# A two-helix minibinder on a cyanobacterial HEPN domain

The binder covers a mostly helical face of a HEPN domain-containing protein from Cyanobacteriota. This surface mixes tyrosines and arginines with a patch of leucines, and loops line its edges. The 63-residue binder meets it with two helices and the loop joining them.

Target: MNCQQQNLMSKATESLEAAKLLRDNQYFDYSVSRAYYTMFYLAEAFLEGEAKTFSSHTAVISAFGRDFAKLGKVPREFHRFLIDAQSLRQTGDYGKFQAISAYQANQQIENATKFLTFARDYFKEF

Starting binder: MPETDEEKLARIRPILQAVINAYNEARADPGDPFSARELAFMRRLIRRLRAEIEALERRIRRS

A model of the two together, with the target as the first chain:
């Protein structure tokens, strides 16, 4: 891993720890946002390994799907996790009724944990 | 058993730090079209948590 990939992996780890802390304290909207960023930083780490960087979230998510998930380099579910996490974060309304549920926060943390575990194994072997 | 003021303070200090860190990261991310809304909510949460910490510290000092 290069220095930028190591930095992105550290940001992903810290974001997941923050997501768990926020969930445990019932800040579910913020928790799912941090879980999204966990997976977003992981996608950037994969793209950085192929000398690819992007200036928008949409470009990162699309390129991860095209260059990794579609080609079978990573399980396709991780691209779906990232899309679903972005959509869920967009529907969060931070401080309004019918905000993100505990169930949704738990599911996003589980998804981000799967992705982080896979990424750690992937980069450890390379 | 009810959470003491000292226990609550110990619990919310790391939450405040996590939100401050997330706020600084989001502020540095120009490619996210939703960050302005998220930043506004983070600022409000930071203010609330700081106020709560100050109130707890005052109660602890008076006890």
């Amino acid at each position: 891993m290069n220095c930028q990939q190591q930095n992105l992996m550290s940001k992903a780890t810290e974001s997941l720890e923050a997501a768990k802390l926020l969930r445990d304290n019932q800040y579910f909207d913020y928790s799912v946002s941090r879980a999204y960023y966990t997976m977003f930083y992981l996608a950037e780490a994969f793209l950085e390994g192929e000398a690819k960087t992007f200036s928008s979230h949409t470009a990162v998510i699309s390129a991860f799907g095209r260059d990794f998930a579609k080609l079978g380099k990573v399980p396709r579910e991780f691209h779906r996790f990232l899309i679903d996490a972005q959509s869920l974060r967009q529907t969060g309304d931070y401080g309004k009724f019918q905000a993100i549920s505990a169930y949704q926060a738990n599911q996003q943390i589980e998804n981000a944990t799967k992705f982080l575990t896979f990424a750690r194994d992937y980069f450890k072997e390379f | 058993m009810p959470e003491t003021d000292e226990e609550k303070l110990a619990r919310i200090r790391p939450i405040l730090q996590a939100v401050i860190n997330a706020y600084n990261e989001a502020r540095a991310d120009p490619g996210d079209p939703f960050s302005a809304r998220e930043l506004a909510f983070m600022r409000r949460l930071i203010r609330r948590l700081r106020a709560e910490i100050e109130a707890l510290e005052r109660r602890i000092r008076r006890s």

Every structure here is computed, and every verdict on binding is a prediction from a modeled interface score, with nothing measured. Each mutant is built on the incumbent, the best design so far, and compared with it. Substitutions are always in the binder.

## The connecting loop and its neighbors

The first mutant pairs D29M in the loop with R48I in helix 2, and is expected to hurt badly. Binder D29 hydrogen-bonds to target Y37 and H57, whereas methionine only rests against target F40, S56 and H57. Position 48 makes no lasting contact in either form. The lost hydrogen bonds are a plausible cause, though the two substitutions are not separated.

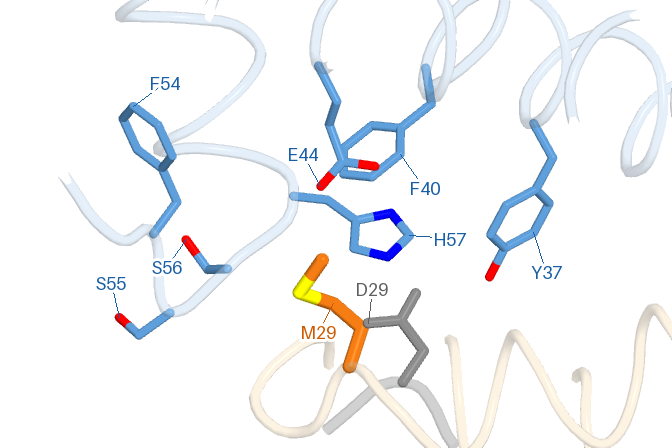
D29M near target Y37, F40, S56 and H57, with the old side chain in gray, the new one in orange and target residues in blue. These views use one predicted model apiece and draw its polar contacts as dashes; the text goes by what most predictions agree on, which may be fewer bonds.

D32L, also in the loop, is far inferior by the score. The aspartate lies against target H57, hydrogen-bonds to target Y37 and forms a salt bridge with target R89. Leucine keeps only the H57 contact. The binder shifts, and helix 2 loses hydrogen bonds to target Q90 and Y30.

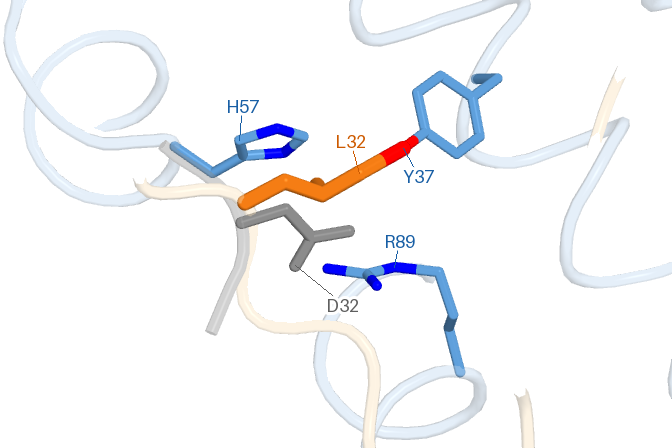
D32L with target Y37, H57 and R89.

The gentler D32N is also expected to hurt greatly. Asparagine merely grazes target Y37, and the binder again moves, losing the same helix 2 bonds. Since the amide has nearly the shape of aspartate, the negative charge probably helps hold the loop in place.

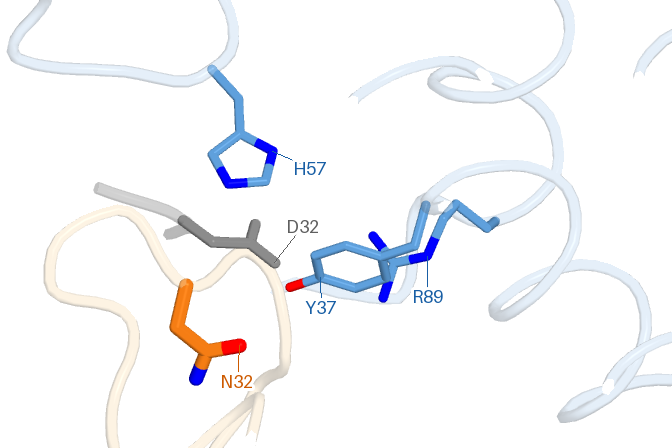
D32N with target Y37, H57 and R89.

Next door, G31A falls far below the incumbent by the score. The glycine's backbone hydrogen-bonds to the backbone of target H57, but alanine loses this bond and just brushes target S55. Even a methyl group may obstruct the close approach or the loop conformation required.

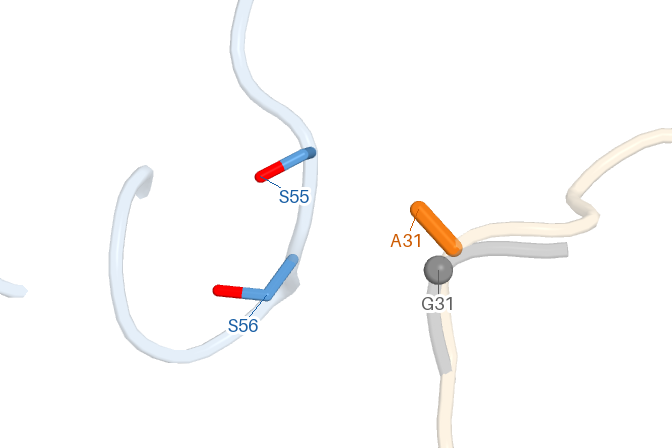
G31A beside target S55 and S56.

Combining D29N with E38F in helix 2 is expected to do severe harm. The incumbent's E38 hydrogen-bonds to target S33, pairs with target R89 and leans on target Y94. This mutant removes two carboxylates from the interface and has no reliable modeled placement, so its new contacts cannot be read.

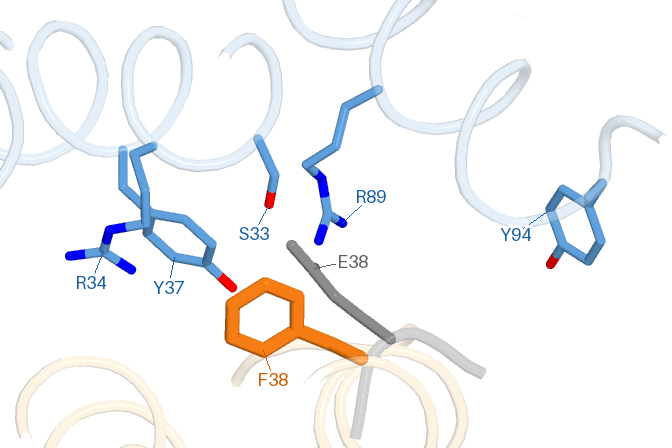
E38F with target S33, R34, Y37, R89 and Y94.

Back in the loop, F34H is markedly inferior by the score. Phenylalanine rests on target Q90, while histidine hydrogen-bonds to target R34 and lies against target Y37. The binder shifts, gaining some contacts but losing those of I15 with target Y27, A22 with target R34 and D32 with target H57. A new hydrogen bond can evidently come with a poorer overall fit.

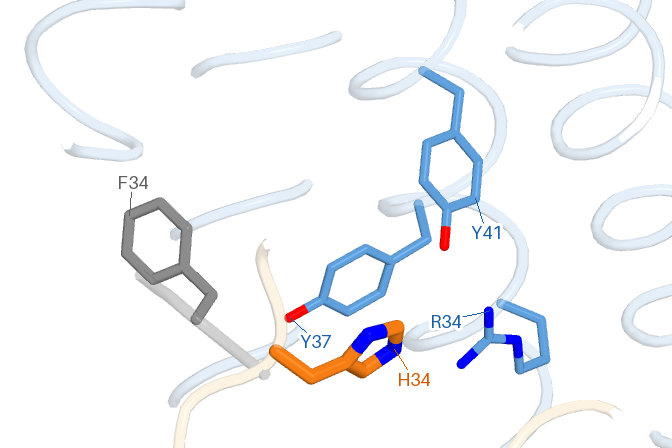
F34H with target R34, Y37 and Y41, the old binder overlaid on the new pose.

## Helix 2 and the end of the loop

R37Y, early in helix 2, is expected to hurt. The arginine donates a hydrogen bond to the backbone of target Q90, and tyrosine trades this for contact with target Y94. Binder F41 also moves from target D93 toward target D29. The added aromatic contact apparently fails to repay these changes.

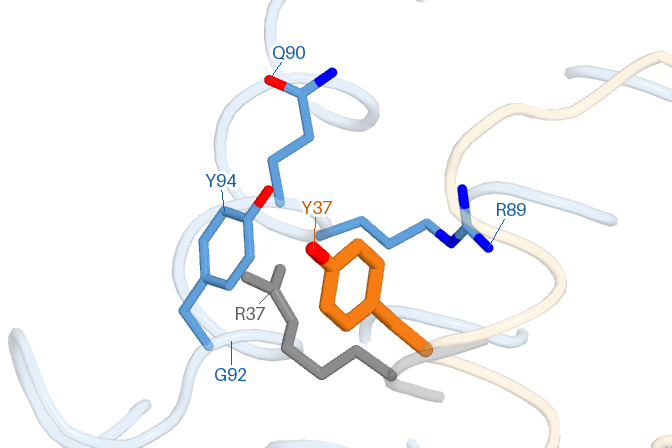
R37Y with target R89, Q90, G92 and Y94.

The score rates D32E with R37M as far inferior, and the model cannot place this mutant with confidence. Glutamate keeps the charge that paired with target R89 but extends its reach, and methionine cannot make arginine's hydrogen bond to target Q90. Either could be responsible.

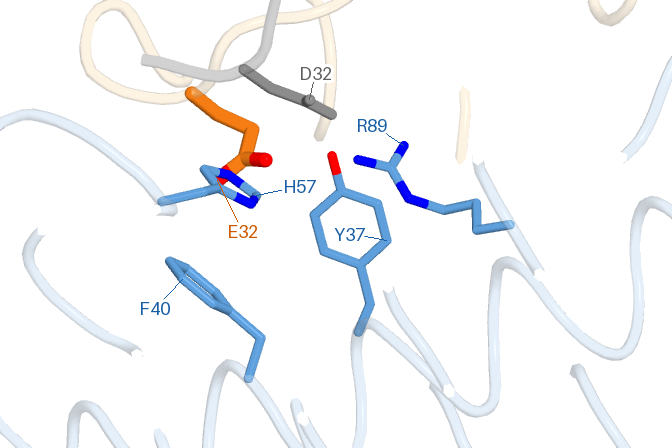
D32E with target Y37, F40, H57 and R89, the mutant overlaid on the incumbent's pose.

E38N alone is inferior by the score. The shorter, neutral side chain touches target D93 and gives up glutamate's contacts with target S33, R89 and Y94. Binder R37 loses its bond to target Q90 too. Position 38 appears to need glutamate's charge, its length, or both.

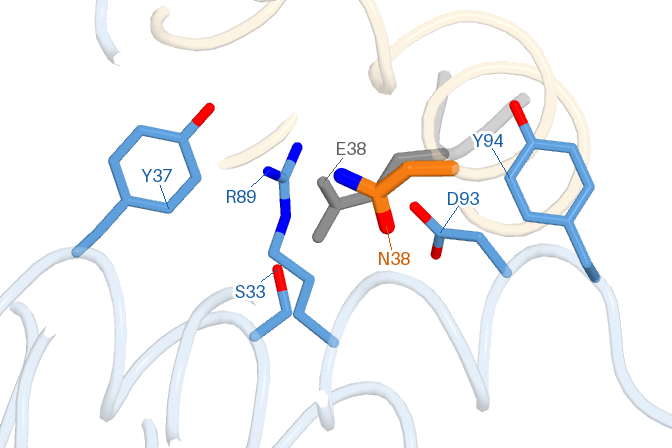
E38N with target S33, Y37, R89, D93 and Y94.

At the end of the loop, F34L is expected to help and becomes the incumbent. Leucine settles against target R89 in place of phenylalanine's contact with target Q90, while binder F41 leaves target D93. A smaller nonpolar group may fit better beside the arginine's hydrocarbon stem, without the rearrangement seen with histidine.

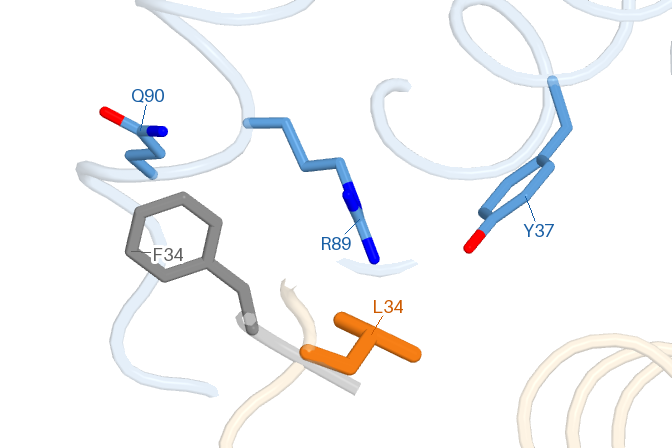
F34L with target Y37, R89 and Q90.

Two helix 2 substitutions, R37L and L49V, are together expected to hurt substantially. In this incumbent, R37 only skims target D93 and L49 only skims target Y27. The mutant yields no trustworthy pose, and such faint contacts do not explain so large a loss.

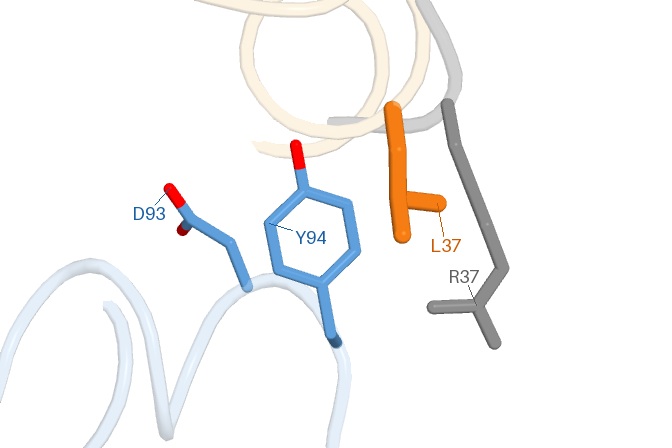
R37L near target D93 and Y94.

## Both helices and the loop between them

In helix 1, A18V is superior by the score and is carried forward. The alanine hardly reaches target A18 and L21, whereas valine nestles against both and adds target L22. Its two extra methyl groups likely fill spare room on this hydrophobic patch.

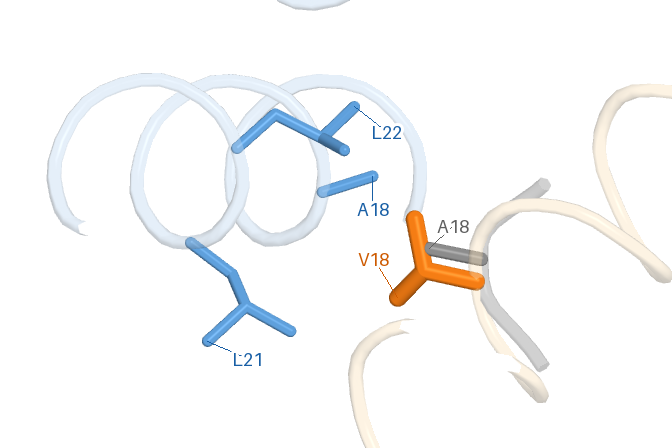
A18V against target A18, L21 and L22.

A large loss is expected from E25A in helix 1 combined with E38W. Alanine removes a possible repulsion with target E14, but also a hydrogen bond to target Y41. Tryptophan spreads over target Y30, S33 and F97, giving up glutamate's salt bridge to target R89 and hydrogen bonds to target S33 and Y94. The bulk does not seem to make up for the polar contacts, though the blame cannot be divided.

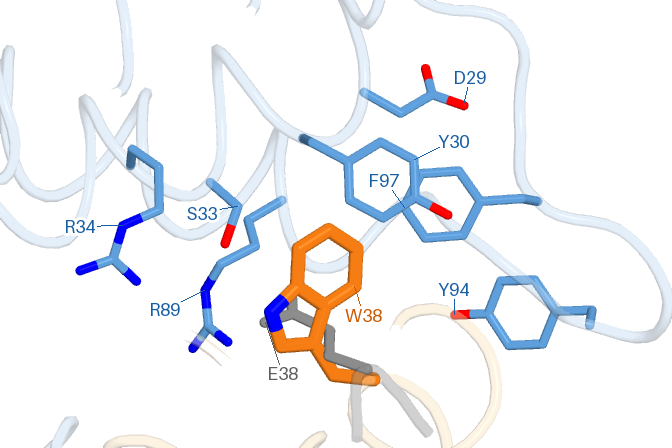
E38W among target Y30, S33, R34, R89, Y94 and F97.

I15L, a change of isomer in helix 1, is far inferior by the score. Leucine keeps isoleucine's contacts with target L21, N25 and Y27 and adds target L22, so the local contacts do not explain the result. Far away, binder G31 loses its backbone bond to target H57, suggesting that branching here affects how the whole binder sits.

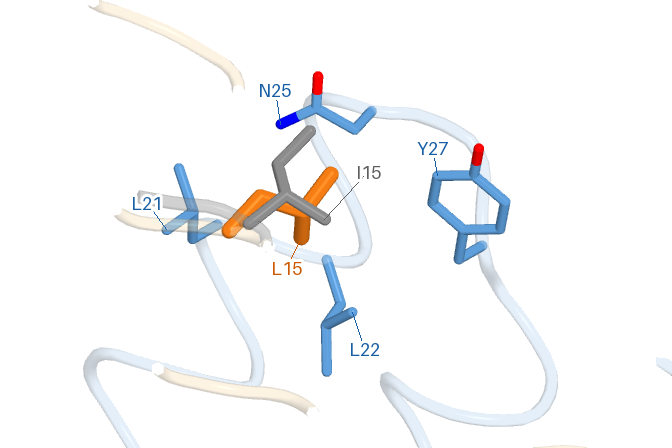
I15L with target L21, L22, N25 and Y27.

A26Y in helix 1 with F41G in helix 2 is expected to help, and this mutant takes over as incumbent. Where alanine has no stable contact, tyrosine hydrogen-bonds to target S33 and R34 and lies against target R34 and Y37. Glycine gives up phenylalanine's contact with target Y94 but keeps the backbone bond to target Y30.

Elsewhere, binder R44 gains a bond to the backbone of target Y94, binder D32 and P33 gain contacts with target Y37 and H57 respectively, and L34 leaves target R89. Adding one ring and removing another may let the binder seat more snugly, but neither substitution is tested alone.

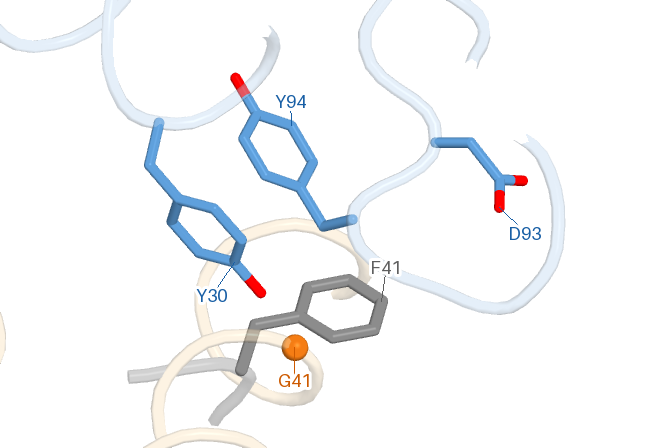
F41G beside target Y30, D93 and Y94.

V18T is about level by the score, so valine stays. Threonine keeps contact with target A18 and L22 but loses target L21. Its similar branched shape may be enough, even with a hydroxyl replacing a methyl.

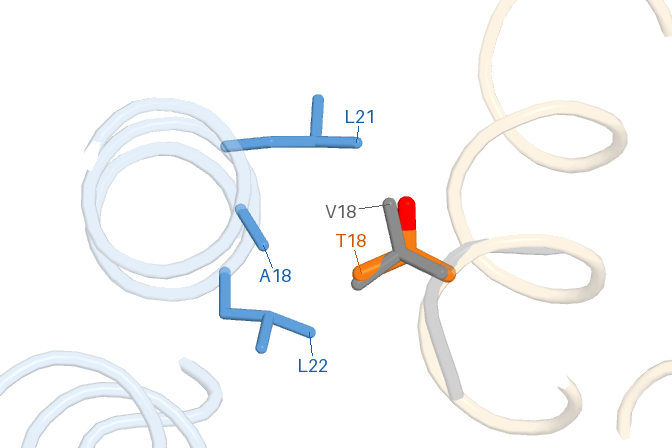
V18T against target A18, L21 and L22.

Together, G31E and E38V are expected to hurt heavily. The new loop glutamate touches target S55 and S56 but lacks glycine's backbone bond to target H57. Valine contacts target D93 and loses the network with target S33, R89 and Y94, while binder G41 loses its bond to target Y30. Both positions also suffer when changed singly, so both may contribute.

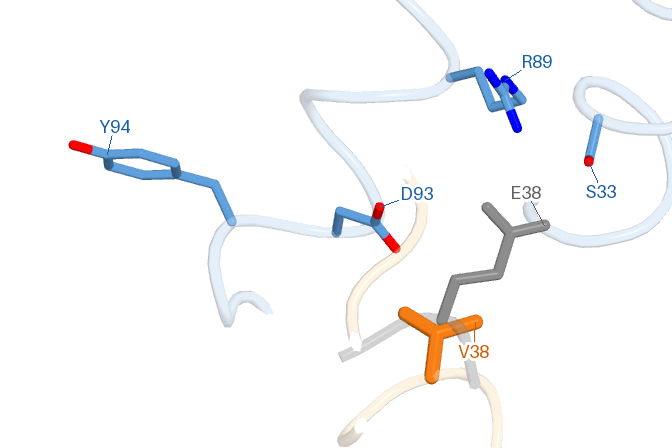
E38V with target S33, R89, D93 and Y94.

By the score, M42V in helix 2 is greatly inferior. Both side chains touch target Y30, but with valine, binder D32 loses its hold on target Y37 and P33 leaves target H57. The short, branched residue may support the loop's position less well than flexible methionine.

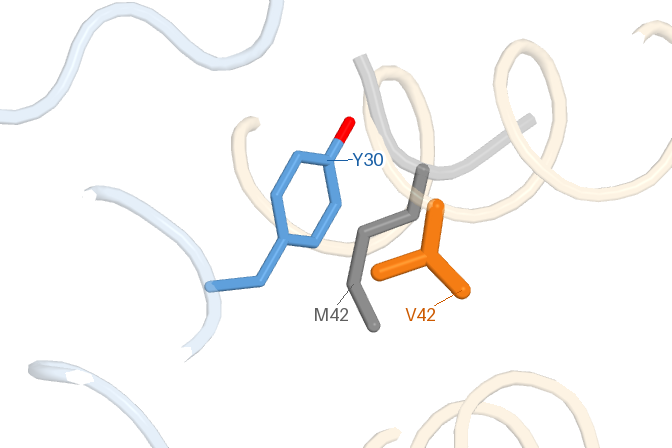
M42V against target Y30.

## The whole interface

The best design carries A18V, A26Y, F34L and F41G. It is far superior to the start by the score, and its interface is predicted with confidence.

Final binder: MPETDEEKLARIRPILQVVINAYNEYRADPGDPLSARELAGMRRLIRRLRAEIEALERRIRRS

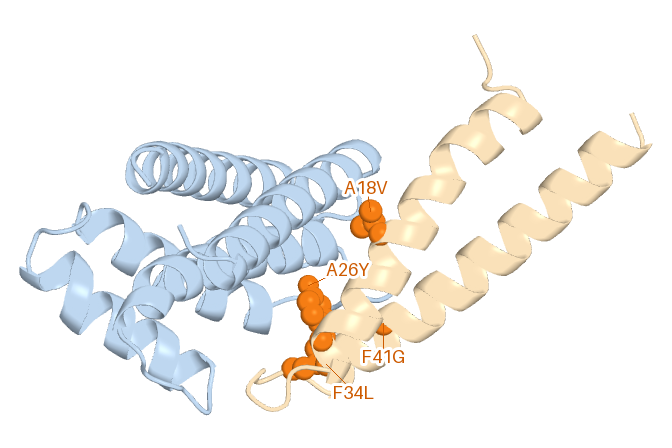
The final complex, with the target in pale blue, the binder in pale orange and side chains that differ from the start as orange spheres.

The predictions favor a binder with a polar core of contacts: D32 and E38 pairing with target R89, D29 hydrogen-bonding to target Y37 and H57, and G31 meeting the H57 backbone. On helix 1, they favor isoleucine at 15 and a small branched residue at 18 over the target's leucine patch, with E25 facing target R34 and Y41 in the final model.

They also favor leucine at 34, arginine at 37, methionine at 42, and tyrosine at 26 together with glycine at 41. They disfavor neutralizing D32 or E38, adding a side chain at 31, placing histidine at 34, and treating I15L or M42V as harmless swaps.